A leucine on a helix of the target, a CBS domain containing protein, lies where two helices of a 71-residue minibinder come together, and both rest side chains against it. Nobody has measured binding here: every structure and outcome comes from a computer prediction.

The target sequence: MSRYQYVRDIMAKPVLTTTPDTALNVALGTMLQKRIHRLPVVDSSNPNKVVGIVTERNLRLAADSPFLEESAQEVLEHLAKHKVGEIMRSSVTTVTEDASIVEAAKMMRVSNVGGVPVLDKQGQLVGIITRTDMIDHLIRVLEPLDEGQRE

The starting binder: MSSSSSSSSFDEIFKLILEFLRQYDDFKDPDSLRKAFREFLKKRGVSDEKFKIAMRMFSTVLAIVAARKRR

The predicted pose of the binder on its target:
Amino acid sequence: MSRYQYVRDIMAKPVLTTTPDTALNVALGTMLQKRIHRLPVVDSSNPNKVVGIVTERNLRLAADSPFLEESAQEVLEHLAKHKVGEIMRSSVTTVTEDASIVEAAKMMRVSNVGGVPVLDKQGQLVGIITRTDMIDHLIRVLEPLDEGQRE
Amino acid sequence: MSSSSSSSSFDEIFKLILEFLRQYDDFKDPDSLRKAFREFLKKRGVSDEKFKIAMRMFSTVLAIVAARKRR
Repeated sequence: MSRYQYVRDIMAKPVLTTTPDTALNVALGTMLQKRIHRLPVVDSSNPNKVVGIVTERNLRLAADSPFLEESAQEVLEHLAKHKVGEIMRSSVTTVTEDASIVEAAKMMRVSNVGGVPVLDKQGQLVGIITRTDMIDHLIRVLEPLDEGQRE
Repeated sequence: MSSSSSSSSFDEIFKLILEFLRQYDDFKDPDSLRKAFREFLKKRGVSDEKFKIAMRMFSTVLAIVAARKRR
């Protein structure tokens, strides 16, 4: 019986989150500190309810506004002034923890996303599954084949 | 020690970067700016954790600025 059939078998947990009222500089700081590229956005009053997702790319694009033209200082001031809720993607692709890994991979491909929040049966946030998790899984599956060659 | 939360800690880091930028020469190359910022942080005696986050944040901001100038 393979223990690597479902999203819950390979997903990242605990999942770090942010809220719509969080300043962009704080969200960026969290991403840089934890070396992650995206954060599920949860309701300020209900930390288990996903209301969006924000990525490092979203933050960089928001700081690349035509209004902010010249300086690192203006970039920093913009990131401190604006909130996650202003730039997050509110239409969030998610999967359930009992979905197959294949279903999650297809969802990421069709939706062109690098990671999706994972929900339980009650719709509560329990993890995140990413391209990195998929690559790690692929390595795990293929590693026995590489044992037949020096490695 | 600064204010009471991790949110406050990131605000402190952003303030340090802003303070440094008010003092620097414009149009230096990114490597020279990062070296100068590193010395600025060392003089301030920030914790190792704050140092690492601040350097990554500074580098990210410089990369955003550099991407604009290429256009």

That leucine is the target's Leu76. The binder's first and third helices cover it and its neighbours, reaching Gln33 in one direction and Asp64 in another. Each trial mutates the best design so far and is compared with it.

The first trial combines I17L, E49R and I64L. The binder's Ile17 touches the target's Leu76, Glu49 hydrogen-bonds to the target's Gln33, and Ile64 lies against the target's Arg60, Ala63 and Val75. Is predicted binding diminished in this variant? Yes, it is, and the mutations are dropped. No reliable bound arrangement emerges. Leucine is shaped differently from isoleucine, and arginine reverses glutamate's charge, so any of the three could be responsible.

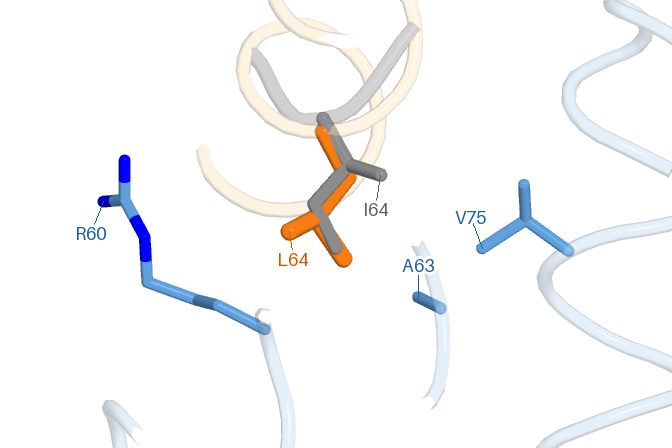
I64L near the target's Arg60, Ala63 and Val75, with the old side chain gray, the new one orange and target residues blue. The close-ups each come from a single predicted structure, whose polar contacts are dashed; the text goes by what most predictions agree on, which may be fewer bonds.

The binder's Asp11 only grazes the target's Asn25. Would you keep a D11N variant or drop it? Either way, predicted binding hardly shifts, so the starting design stays. Asn11 brushes the target's Asn25 and Val26, and a few contacts rearrange elsewhere. Charge seems to matter little in so loose a contact.

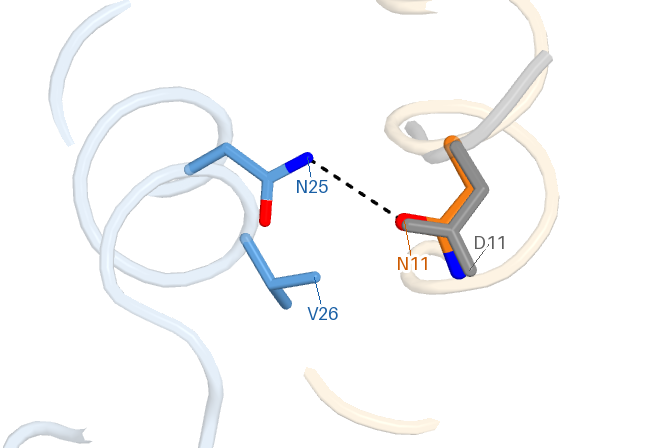
D11N beside the target's Asn25 and Val26.

Next come K50V, R68K and K69R. Neither Lys50 nor Lys69 of the binder has a lasting target contact, while Arg68 forms a salt bridge with the target's Asp64 and a hydrogen bond to the backbone of its Ala63. Would these mutations hurt the binder's grip? No, they are predicted to improve it, and all three are carried forward. Val50 makes no lasting contact either. Lys68 lies along the target's Asp64, Leu68 and Glu70 and hydrogen-bonds to the backbone of its Ser65, while Arg69 forms a salt bridge with the target's Glu70. Better pairing with this acidic loop is a plausible reason, though the trial cannot divide the credit.

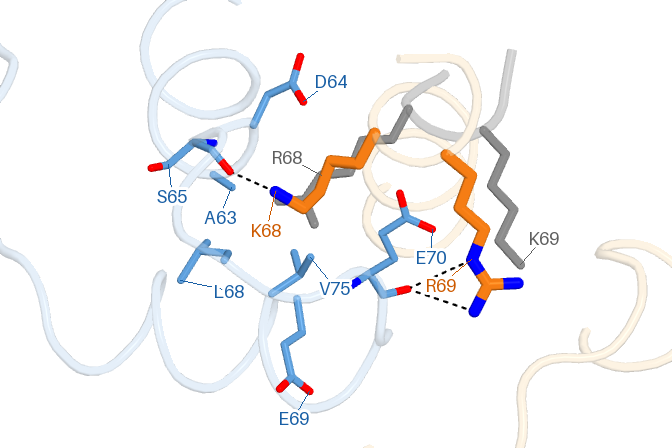
R68K and K69R among the target's Ala63, Asp64, Ser65, Leu68, Glu69, Glu70 and Val75.

R69E changes the binder arginine that pairs with the target's Glu70. Does this mutation tend to improve or spoil binding? In the model it spoils it, so Arg69 stays. Glu69 of the binder sits close to the target's Glu70, which probably turns an attraction into a repulsion.

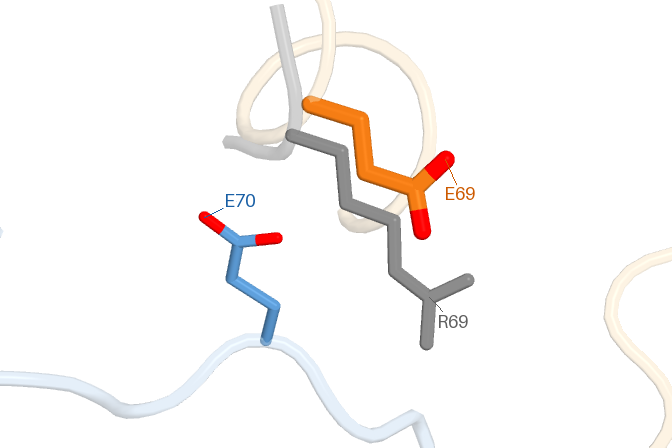
R69E beside the target's Glu70.

The binder's Phe10 rests on the target's Val26, Gly29, Thr30 and Gln33. Is computed binding diminished in the F10H variant? No, it is about the same, and the mutation is not adopted. His10 still lies on the target's Gly29 and Thr30, and it hydrogen-bonds to the Gly29 backbone and to Gln33. These polar bonds may just offset the lost packing on Val26.

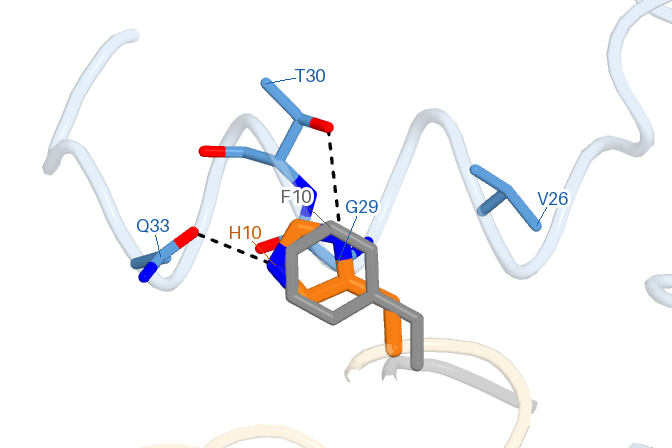
F10H with the target's Val26, Gly29, Thr30 and Gln33.

I64T alters the binder isoleucine set against the target's Arg60, Ala63 and Val75. Would you keep this variant or drop it? Drop it; predicted binding suffers badly. The model cannot place the binder with confidence. Threonine is branched like isoleucine but smaller and polar, which suggests that this spot needs a well-fitting nonpolar side chain.

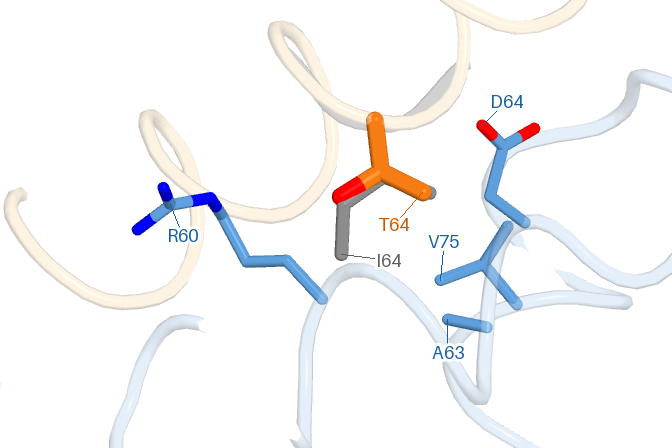
I64T near the target's Arg60, Ala63, Asp64 and Val75.

Now take S4G, V65A and R71F together. The binder's Ser4 has no regular partner, Val65 touches the target's Ala72, and Arg71 forms a salt bridge with the target's Asp64. Would this variant hurt the grip? Yes, it is expected to weaken binding and is set aside. Gly4 and Phe71 hold no contact, and Ala65 only skims the target's Glu70, Ser71, Ala72 and Val75. Looser packing, the missing salt bridge or a helix made floppier by glycine could each contribute.

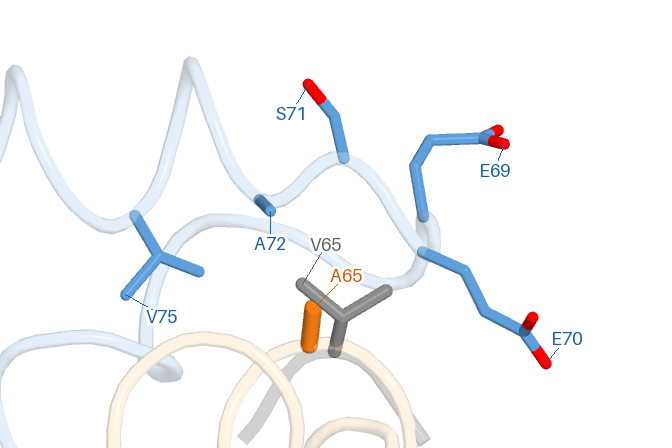
V65A near the target's Glu69, Glu70, Ser71, Ala72 and Val75.

The binder's Met1 makes no persistent contact with the target. Can you tell whether M1S improves or spoils binding? The prediction suggests neither, and Met1 remains. Ser1 is just as detached, which probably explains the indifference.

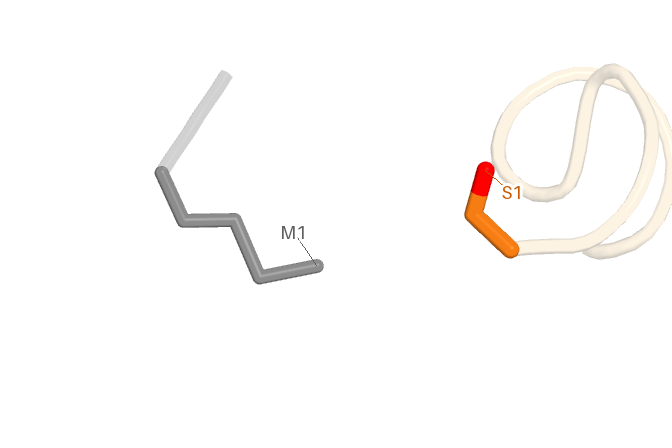
M1S, with the old binder laid onto the new pose and no target residue near enough to draw.

In the best design so far, the binder's Phe14 lies against the target's Leu76, Glu77 and Ala80. Is predicted binding diminished in the F14V variant? No; it is greatly enhanced, and Val14 is carried forward. The valine touches the target's Asn25 and Leu76. Meanwhile the binder's Asp11 gains a hydrogen bond to Asn25, and its Leu18 reaches the target's Glu77. The smaller side chain probably lets the first helix settle more snugly while keeping Leu76 covered.

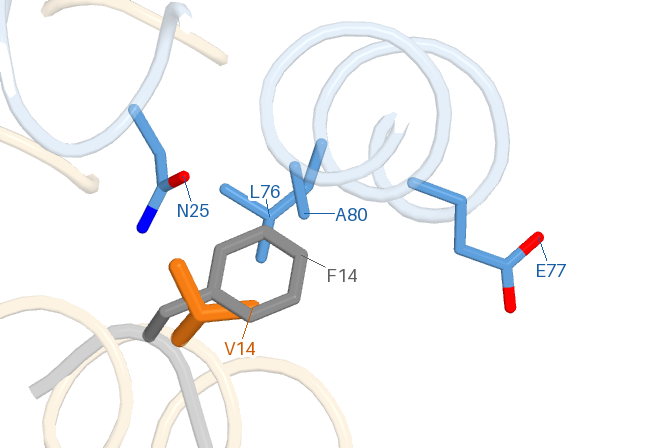
F14V with the target's Asn25, Leu76, Glu77 and Ala80.

R56D, V61L and V65N all fall on the binder's third helix. Arg56 touches the target's Leu32 and hydrogen-bonds to its backbone, close to the like-charged Arg35 of the target. Val61 sits on the target's Ala72, Val75 and Leu76, and Val65 on its Ser71 and Ala72. Would you keep this variant or drop it? Drop it; computed binding falls sharply. No dependable complex is found. Aspartate cannot donate arginine's hydrogen bond, leucine may crowd the patch, and asparagine is polar where valine was greasy, but these effects cannot be separated.

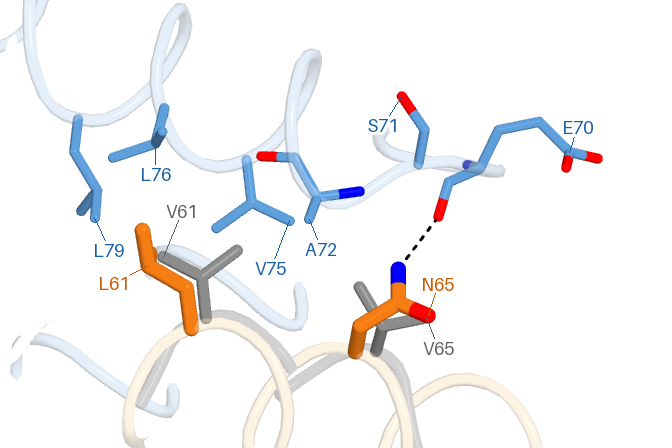
V65N and V61L near the target's Glu70, Ser71, Ala72, Val75, Leu76 and Leu79.

Another trial pairs S9M with D11N. The binder's Ser9 has no stable contact, and Asp11 now hydrogen-bonds to the target's Asn25. Would the pair hurt the grip? No, the model expects it to improve, and both mutations are kept. Asn11 preserves the bond to Asn25, and Met9 just reaches the target's Gln33. The contacts do little to explain the gain. Methionine may steady the helix, but D11N was tested alone only in an earlier design, so neither mutation can claim the credit.

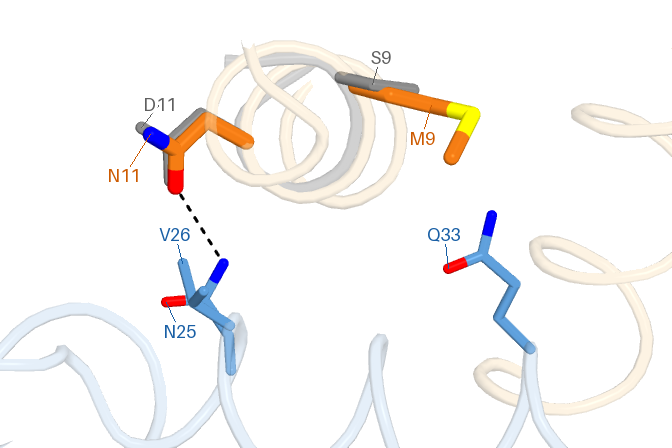
D11N and S9M with the target's Asn25, Val26 and Gln33.

R69N returns to the binder arginine that rests on the target's Glu70 and forms a salt bridge with it. Would you say this mutation tends to improve or spoil binding? It is predicted to spoil it, and is dropped. Asn69 holds no target contact, and the binder's Val65 also loses touch with Glu70. Since a neutral residue loses ground just as an acidic one does, arginine's reach and charge appear useful in themselves.

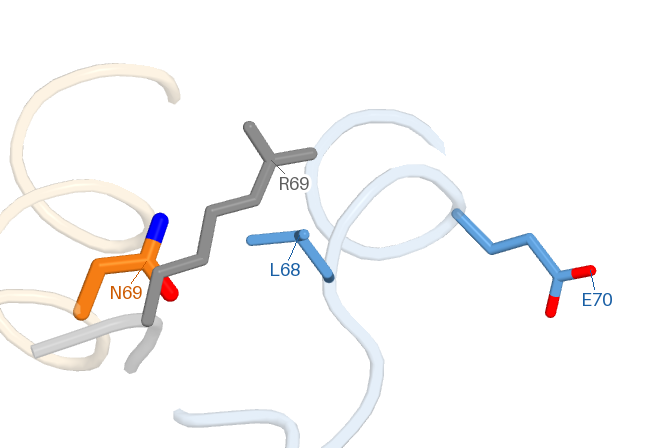
R69N near the target's Leu68 and Glu70.

Consider I17W, E49N and T60E. The binder's Ile17 contacts the target's Leu76, Glu49 hydrogen-bonds to the target's Gln33, and Thr60 rests on the target's Leu28. Is modelled binding diminished in this variant? Yes, severely, so none is retained. The binder's placement becomes uncertain. Tryptophan may be too bulky, asparagine too short, or glutamate ill suited to a spot near the target's Leu28 and acidic Glu56.

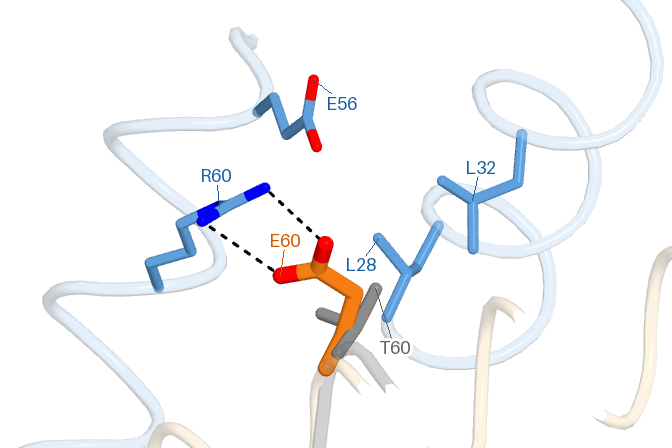
T60E near the target's Leu28, Leu32, Glu56 and Arg60.

F10H comes up again, now in a binder carrying Met9, Asn11 and Val14, where Phe10 still lies on the target's Val26, Gly29, Thr30 and Gln33. Would you keep it or drop it? Keep it; predicted binding improves, and His10 joins the best design so far. This time it retains the packing on Val26 while hydrogen-bonding to Gln33 and the Thr30 backbone. The binder's Met57 also gains contact with the target's Leu28. The changed neighbours probably position the ring better, so a mutation that is neutral in one design can be worth retesting in another.

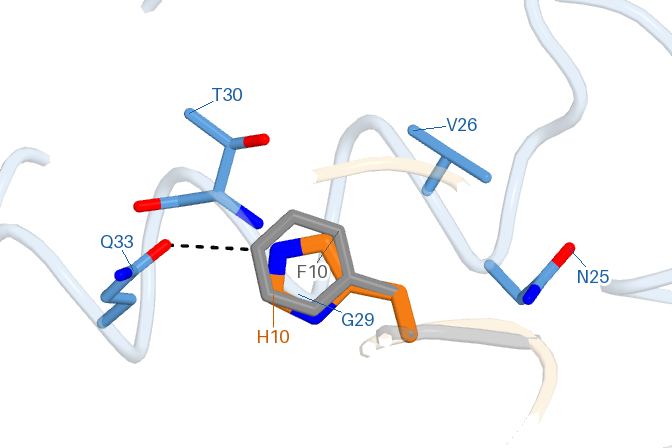
F10H with the target's Asn25, Val26, Gly29, Thr30 and Gln33.

M1S also gets another trial, with the binder's Met1 still lacking a regular partner. Would it hurt the grip? No, predicted binding holds steady, and the design is left unchanged. Ser1 again finds nothing on the target to hold.

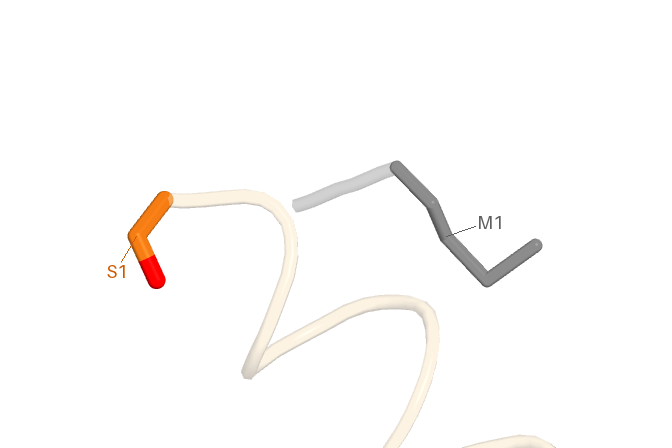
M1S, shown with the old binder overlaid on the new pose and no target residue within drawing range.

Now M1S comes with S2I and S6D. The binder's Met1 and Ser2 make no lasting contacts, and Ser6 grazes the target's Thr30 and Gln33. Does this set tend to improve or spoil binding? The model says it improves it, and all three are carried forward. Ile2 rests on the target's Val26 and Thr30 and forms a backbone-to-backbone hydrogen bond with its Thr17. Asp6 hydrogen-bonds to the target's Gln33, while Ser1 brushes its Leu16 and Thr17. The once loose end of the binder seems to extend the interface. M1S alone is neutral, which points toward the other two mutations without separating them.

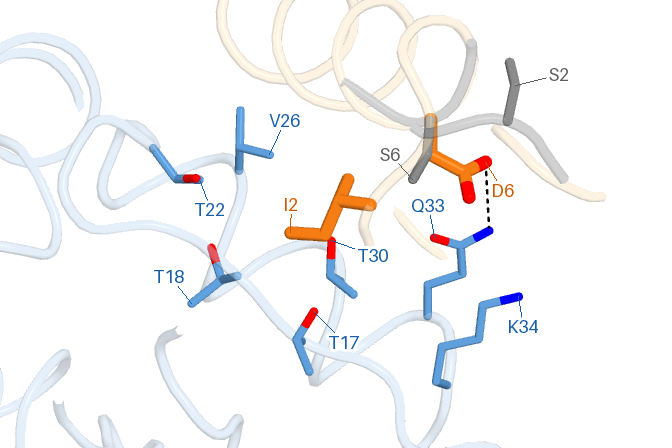
S2I and S6D, with the old binder laid onto the new pose, near the target's Thr17, Thr18, Thr22, Val26, Thr30, Gln33 and Lys34.

Then come L18I, F27L and V61Q. The binder's Leu18 lies on the target's Gln73, Leu76 and Glu77, Phe27 skims the target's Glu70, and Val61 covers the target's Ala72, Val75 and Leu76. Is predicted binding diminished in this variant? Yes, drastically, and it is dropped. No trustworthy docking results. A polar glutamine on that nonpolar patch is a likely suspect, though the other mutations could disturb the interface or the binder's own fold.

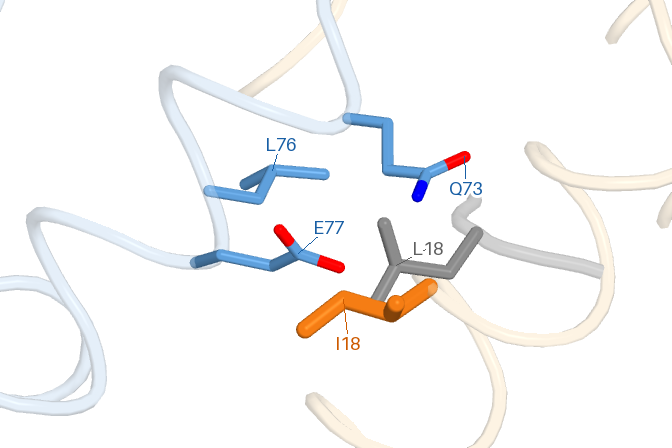
L18I near the target's Gln73, Leu76 and Glu77.

The best design overall carries M1S, S2I, S6D, S9M, F10H, D11N, F14V, K50V, R68K and K69R. It is predicted to bind far better than the starting binder, and its interface is modelled with confidence.

Its sequence: SISSSDSSMHNEIVKLILEFLRQYDDFKDPDSLRKAFREFLKKRGVSDEVFKIAMRMFSTVLAIVAAKRRR

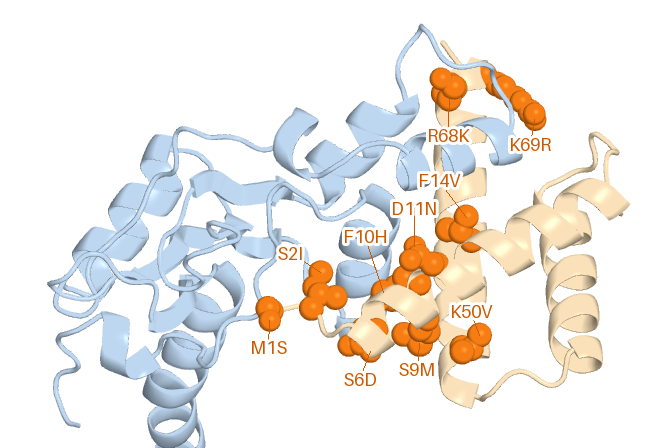
The final complex, with the target pale blue, the binder pale orange and the side chains that differ from the start as orange spheres.

The predictions favor a closely fitted nonpolar centre. The binder's Val14, Ile17, Leu18, Met57 and Val61 surround the target's Leu76, while Leu21, Ile64 and Val65 extend the cover over its Ala72 and Val75. The clearest evidence is at binder position 14, where valine does much better than phenylalanine, and at 64, where isoleucine does much better than threonine.

Around the target's Asn25, Thr30 and Gln33, the predictions favor hydrogen-bonding partners: the binder's Asp6, Asn11, Glu49 and, given suitable neighbours, His10. Nonpolar Ile2 adds cover on the target's Val26. At the target's acidic Asp64 and Glu70, they favor long, positive side chains, as in the binder's Lys68, Arg69 and Arg71.

The predictions argue against an acidic or short neutral residue at binder position 69 and a small polar one at 64. They also suggest caution with added bulk, polarity or altered shape at 17, 18, 60, 61 and 65, although those positions are tested only alongside other mutations.